# Nanobody mutations against a DRBM domain-containing protein

The target is a DRBM domain-containing protein from the Patescibacteria group.

Target sequence: MDQKENGYRAAAKFILENVVCELPEIIEKKLYMDPKSRFQERAQEKESITPSYRVMEESGPDHDKKFVVGVYLGEELIAEGKGSSKQEAQKDAALRALENRGW

Starting nanobody, numbered sequentially along the chain: EVQLLESGGGLVQPGGSLRLSCAASGRTVSGYFLAWFRQAPGKERELVSEIGPLGGTKYADSVKGRFTISRDNSKNTLYLQMNSLKPEDTAVYYCNAERIRGGLGDDYWGQGTLVTVSS

Structure prediction before any mutation:
């Protein structure tokens, strides 16, 4: 009786500590997993425009590149982002654009 | 060449507020990404907040809603308003200015200002 009940409590504690406690972090990561898609959806919803991205600056050697990317709605430059790849810089630009627009 | 000088640090009680300033000299930083980093004892330096040349901001999750970054290009100065301060915010706060250009980019750091949040 005591060994069975201790086993259930140990298993429940393990699940709580290793699975359930990480759930808020997992949900937060999913919210930010694809900022380009999020910005596109919000831009289409709010202004009926699909964002476009343009490399503004590129520097550094091939193994240590840095990029600045601008994100546009039409001809309006909404934000600039930076990163070690074009894709990273685009994601950063989208995140900053979401913040600037309060979306 | 850019020189960055932080000010506004100090000792404050939990729940209090401080405003950090970072005065840039040598050249205008209007085209730079400006940032605040902090380093607590025994920890790695971490990004607190950054503001781009066009005003795009981002914040560490731990400071969202409590800290506000801003820049005044006419004064060549970066600010960090810190509200609802917690003991966990105790750190040396550093100003950073980065410009990414063809070839080598520019990357400048201040010497830091100490913020202590304690009863």
């Amino acid at each position: 009786m005591d060994q069975k009940e201790n086993g259930y409590r140990a298993a429940a504690k393990f699940i709580l500590e290793n699975v359930v406690c990480e759930l808020p972090e997992i949900i937060e990561k999913k919210l930010y997993m694809d900022p380009k898609s999020r910005f596109q959806e919000r831009a289409q919803e709010k202004e009926s425009i699909t964002p476009s991205y343009r490399v503004m600056e590129e520097s550094g050697p091939d193994h240590d590149k840095k990029f600045v990317v601008g994100v546009y709605l039409g001809e309006e430059l909404i934000a600039e982002g930076k990163g070690s790849s074009k894709q990273e810089a685009q994601k950063d630009a989208a995140l900053r654009a979401l913040e600037n627009r309060g979306w | 060449e850019v020189q960055l000088l932080e000010s506004g640090g100090g000792l404050v009680q939990p729940g209090g507020s401080l405003r950090l300033s970072c005065a840039a000299s040598g050249r205008t930083v209007s085209g730079y990404f400006l940032a605040w980093f902090r380093q607590a004892p025994g920890k790695e330096r971490e990004l607190v907040s950054e503001i781009g040349p066009l005003g795009g901001t981002k914040y560490a999750d731990s400071v969202k809603g409590r800290f506000t970054i801003s820049r005044d290009n006419s004064k060549n100065t970066l600010y960090l308003q810190m509200n609802s301060l917690k003991p966990e915010d105790t750190a040396v706060y550093y100003c950073n200015a980065e410009r990414i250009r063809g070839g080598l980019g520019d990357d400048y750091w201040g010497q830091g200002t100490l913020v202590t949040v304690s009863s």

All structures and changes in binding here are computed from modelled interfaces, not measured.

## Arg101 and the CDR2 face

What happens when the nanobody's Arg101 is changed to Asn?

Prediction: Affinity is lower. In CDR3, Arg101 makes a backbone hydrogen bond to the target's Ser59. The mutant cannot be placed reliably, and a backbone contact does not explain why the side chain matters.

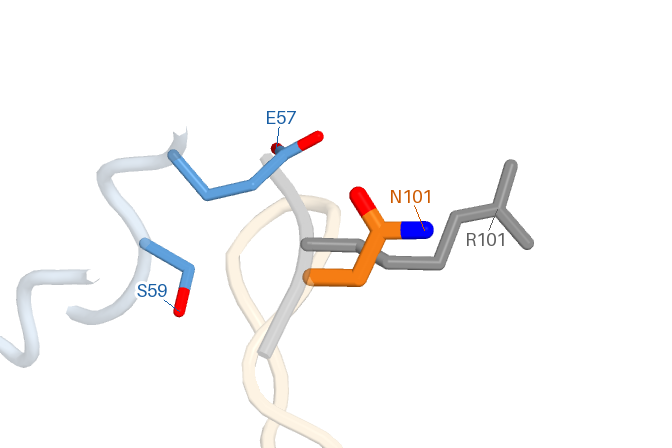
Arg101 to Asn near Glu57 and Ser59, with the old side chain gray, the new one orange and target residues blue. These views use one predicted model apiece and draw its polar contacts as dashes; the text goes by what most predictions agree on, which may be fewer bonds.

What about Gly31 to Thr with Leu54 to Gly?

Prediction: The calculation disfavors the pair. Gly31 in CDR1 has no lasting contact, while Leu54 in CDR2 rests against the target's Leu77, Ala79 and Glu80. The mutant's position is uncertain, plausibly because glycine gives up that packing.

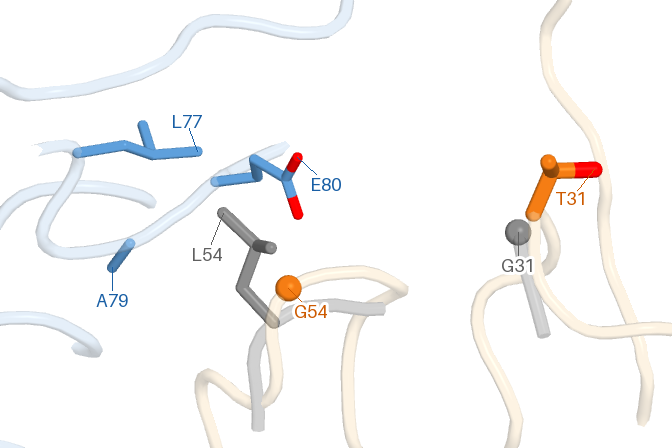
Leu54 to Gly and Gly31 to Thr, with the target's Leu77, Ala79 and Glu80.

How does Glu50 to Trp with Gly103 to Leu fare?

Prediction: Binding is much weaker in the model, with no dependable placement. Glu50 in CDR2 forms salt bridges with the target's Lys82 and Arg96, which tryptophan cannot replace. Gly103 in CDR3 only grazes the target's Ser59 and Gly60, but may contribute too.

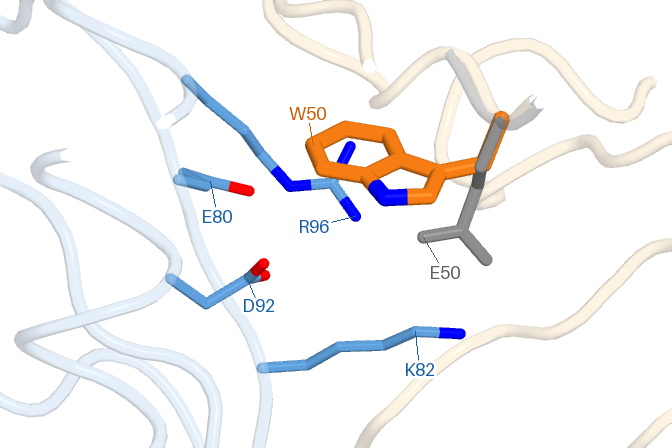
Glu50 to Trp, overlaid on the earlier pose, near the target's Lys82 and Arg96.

What follows from Leu54 to Phe with Gly56 to Asp?

Prediction: The pair is computed to be strongly unfavorable, and its orientation is unresolved. Phenylalanine puts a rigid ring where leucine meets the target's strand. Aspartate adds bulk and charge where Gly56's backbone hydrogen-bonds to the target's helix at Arg96.

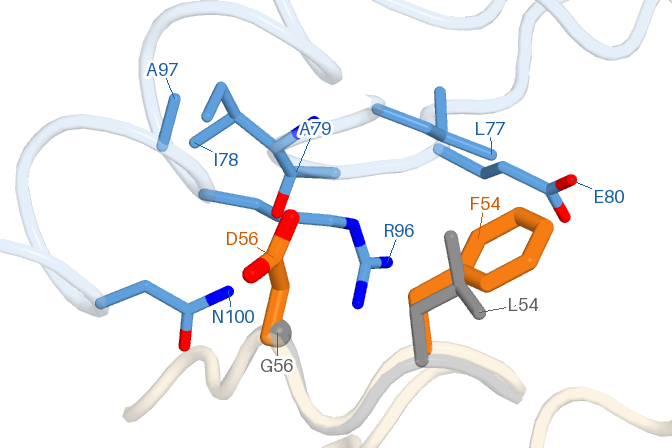
Leu54 to Phe and Gly56 to Asp, overlaid on the earlier pose, near the target's Leu77, Ala79 and Arg96.

And Gly56 to Ala with Tyr59 to Trp?

Prediction: This mutant is expected to bind more weakly and has no clear binding mode. Even a methyl group might hinder Gly56's close approach to the target's Arg96. However, Tyr59, which brushes the target's Glu99, also grows.

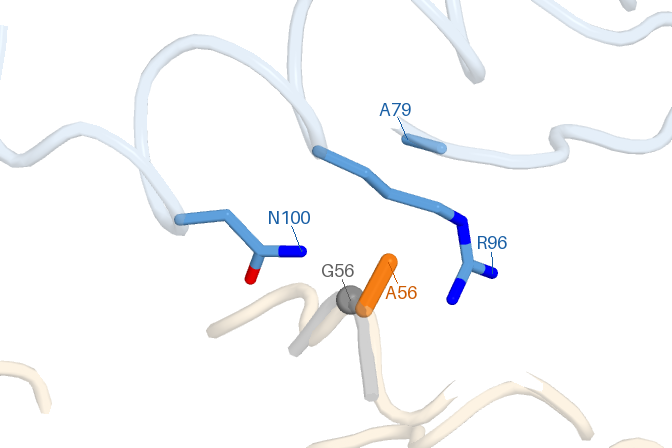
Gly56 to Ala near the target's Ala79, Arg96 and Asn100.

What does Arg101 to Tyr do?

Prediction: Computed affinity falls sharply. As with asparagine, no trustworthy complex emerges in place of the one bonded to the target's Ser59. Both replacements remove a long, positive side chain, which may suit the nearby acidic Glu57 of the target.

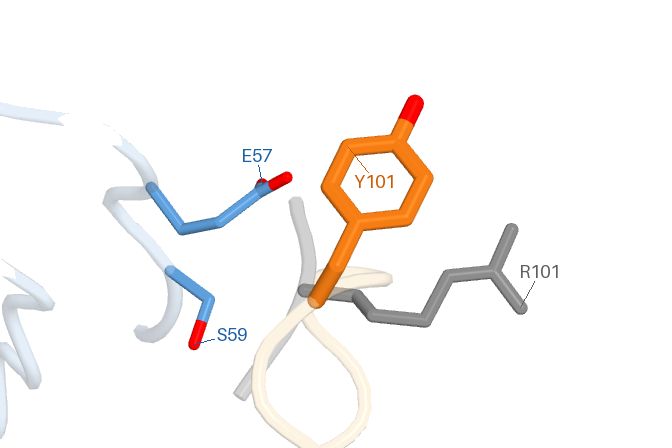
Arg101 to Tyr, overlaid on the earlier pose, near the target's Glu57 and Ser59.

How does Leu54 to Tyr combine with Ile100 to Thr?

Prediction: The calculation strongly disfavors the mutant and leaves its placement in doubt. Ile100 in CDR3 lies against the target's Lys66, Val68 and Lys82, and threonine offers less nonpolar surface. Tyrosine simultaneously alters the contact at the target's Leu77, so either could be responsible.

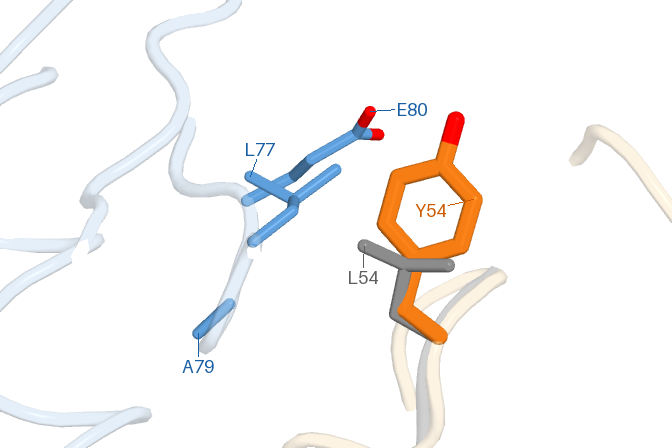
Leu54 to Tyr, overlaid on the earlier pose, near the target's Leu77, Ala79 and Glu80.

What about Glu50 to Gln with Thr57 to Arg?

Prediction: Modelled affinity is far lower, with no settled orientation. Glutamine keeps Glu50's shape but lacks the charge that pairs with the target's Lys82 and Arg96. Replacing Thr57, which skims the helix, adds positive charge near that same arginine.

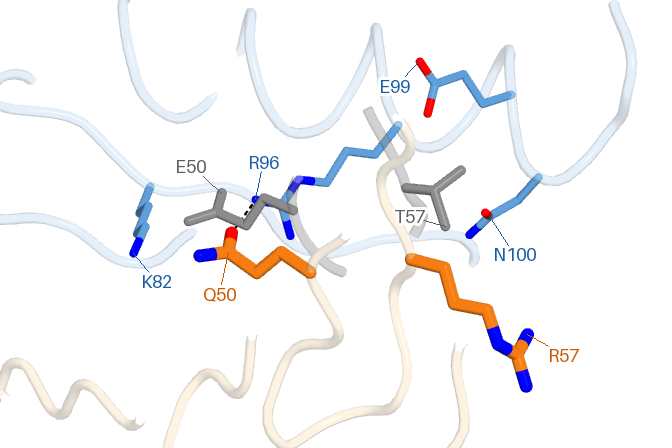
Glu50 to Gln and Thr57 to Arg near the target's Lys82, Arg96 and Glu99.

## CDR3 near the target's Lys66

What is the effect of Gly105 to His?

Prediction: The mutant is predicted to bind much more tightly and becomes the working design. Glycine made no consistent contact, whereas histidine lies against the target's Lys66.

The loop appears to resettle. The binder's Ile100 leaves the target's Lys82 and gains Glu57 and Glu58, while Glu98 loses its salt bridge to Lys66 and Arg101 its bond to Ser59. In CDR2, Gly56 gains a backbone hydrogen bond to the target's Asn100. The benefit may come from this wider rearrangement as well as the ring itself.

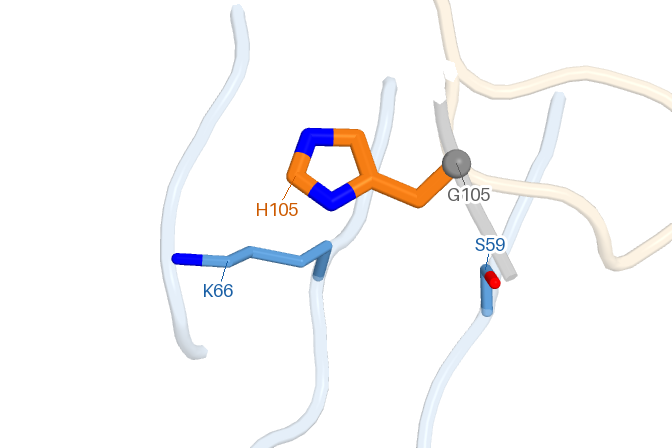
Gly105 to His near the target's Ser59 and Lys66.

## CDR2 along the strand and helix

How does Gly55 to Asn compare with the working design?

Prediction: Affinity is computed to be lower. Both residues make only glancing contact with the target's Asn100, so the contacts offer no explanation. The loop may prefer glycine's backbone freedom.

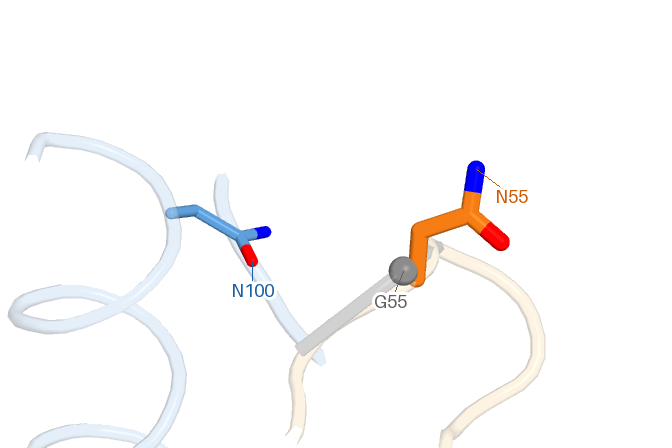
Gly55 to Asn beside the target's Asn100.

What comes of Leu54 to Phe with Gly103 to Gln?

Prediction: The pair is heavily disfavored by the calculation and cannot be positioned with confidence. In the working design, Leu54 contacts the target's Leu77 and Ala79, and Gly103's backbone hydrogen-bonds to its Ser59. Larger side chains could disturb either site.

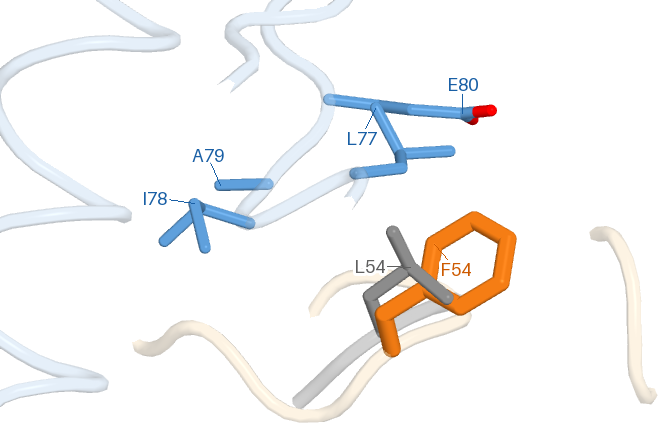
Leu54 to Phe, overlaid on the earlier pose, near the target's Leu77 and Ala79.

And Leu54 to Phe alone?

Prediction: Binding is far weaker in the model, again without a reliable arrangement. This mutation alone is therefore enough for a large loss. In this version of the loop, the ring may fit the target's Leu77 and Ala79 less well than leucine does.

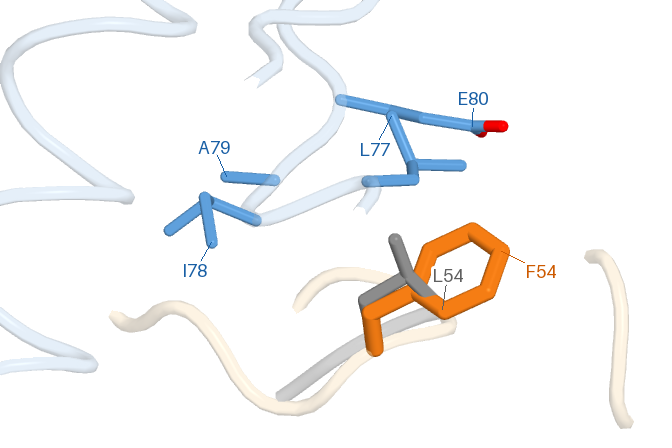
Leu54 to Phe, overlaid on the earlier pose, beside the target's Leu77 through Glu80.

What happens with Ile51 to Phe and Thr57 to Lys?

Prediction: Computed affinity is higher, and both mutations enter the working design. Thr57 hydrogen-bonded to the target's Glu99; lysine makes a backbone hydrogen bond and also lies against that residue. Leu54 regains contact with the target's Glu80, while position 51 still only grazes Arg96. Lysine's long, positive chain is the likelier contributor, though it is not tested alone.

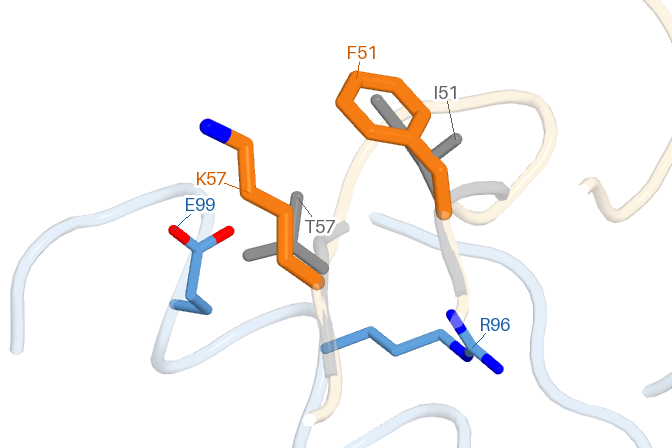
Thr57 to Lys and Ile51 to Phe near the target's Arg96 and Glu99.

How do Phe51 to Asp and Leu54 to Ile fare together?

Prediction: The calculation favors the pair, and both are carried forward. Isoleucine keeps leucine's contacts with the target's Leu77 and Glu80 and its backbone bond to Asn100, but loses Ala79. Aspartate remains at the fringe of the target's Arg96. Its charge might suit that arginine, but the contacts do not explain the gain.

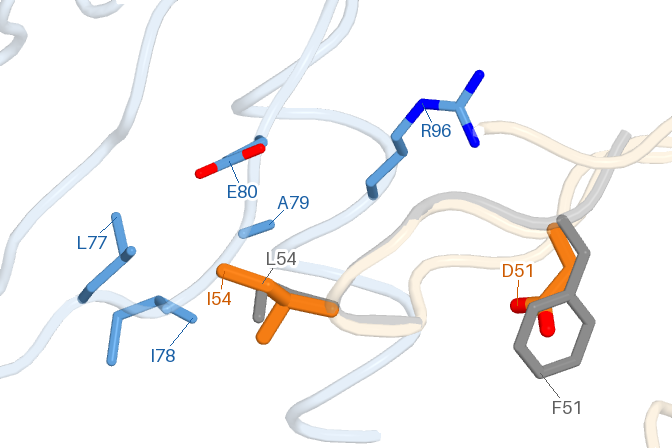
Leu54 to Ile and Phe51 to Asp near the target's Leu77, Glu80 and Arg96.

## The loops over the target's strands

What about Ile54 to Tyr with Ile100 to Phe?

Prediction: The mutant is expected to bind more weakly. Tyr54 keeps isoleucine's contacts and adds the target's Ala79, so a ring can fit here. Phe100 retains the target's Lys66 and Val68 but trades Glu57 and Glu58 for Lys82. Pro53 loses the target's Glu80, Gly103 loses Ser59, and His105 loses Lys66, suggesting that the added bulk unseats CDR3.

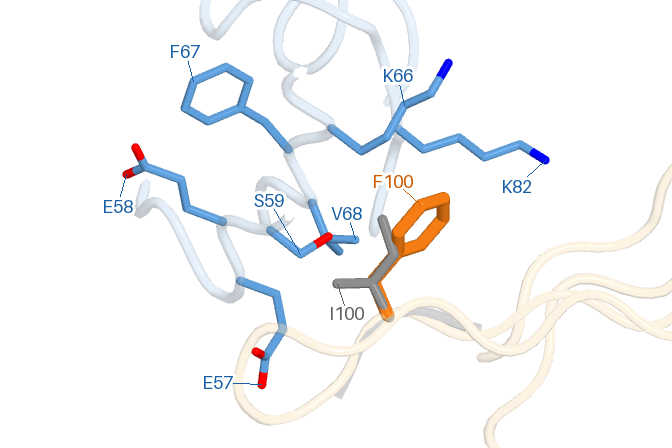
Ile100 to Phe among the target's Glu57, Glu58, Lys66, Val68 and Lys82.

What does Glu98 to Val do?

Prediction: Modelled affinity is about the same, so the working design keeps Glu98. Valine replaces this CDR3 residue's salt bridge to the target's Lys82 with simple packing, which apparently serves about equally well.

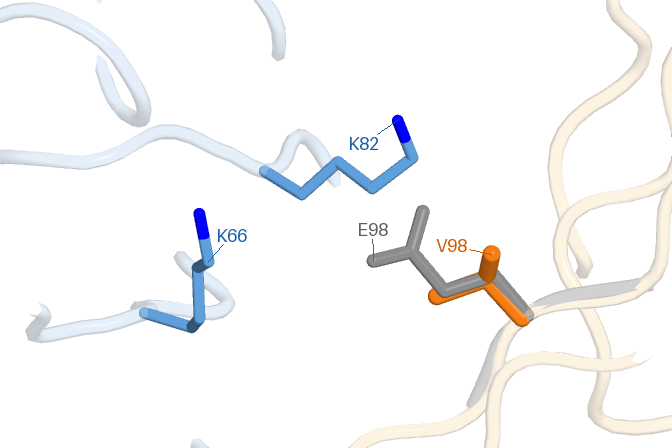
Glu98 to Val near the target's Lys66 and Lys82.

## What this target wants from a binder

The best design carries Ile51 to Asp, Leu54 to Ile, Thr57 to Lys and Gly105 to His. It has a confidently modelled interface and is predicted to bind much more tightly than the start.

Final sequence: EVQLLESGGGLVQPGGSLRLSCAASGRTVSGYFLAWFRQAPGKERELVSEDGPIGGKKYADSVKGRFTISRDNSKNTLYLQMNSLKPEDTAVYYCNAERIRGGLHDDYWGQGTLVTVSS

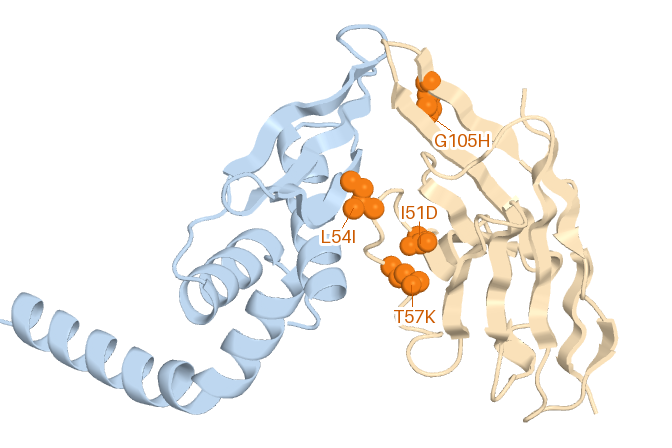
The final complex, with the target pale blue, the binder pale orange and changed side chains as orange spheres.

Along the target's strands, the predictions favor His105 against Lys66, isoleucine at binder position 100 over Val68, and a branched aliphatic residue at 54 against Leu77. Arg101 and the backbones of Gly102 and Gly103 meet the target's Glu57 and Ser59. Phe33, never varied, rests against the target's Glu80, Gly81, Lys82 and Arg96.

Toward the helix, they favor Lys57 beside the target's Glu99, Asp51 together with Ile54, and glycines at 55 and 56. Lys58, also never varied, pairs with the target's Asp92. An acid at 50 appears suited to the target's Lys82 and Arg96, whereas position 98 need not be charged.

The predictions argue against Phe54, Asn55, and Asn or Tyr at 101. Neutralizing Glu50, enlarging Gly56 or Gly103, and replacing Ile100 also look risky, although those mutations are tested only in pairs.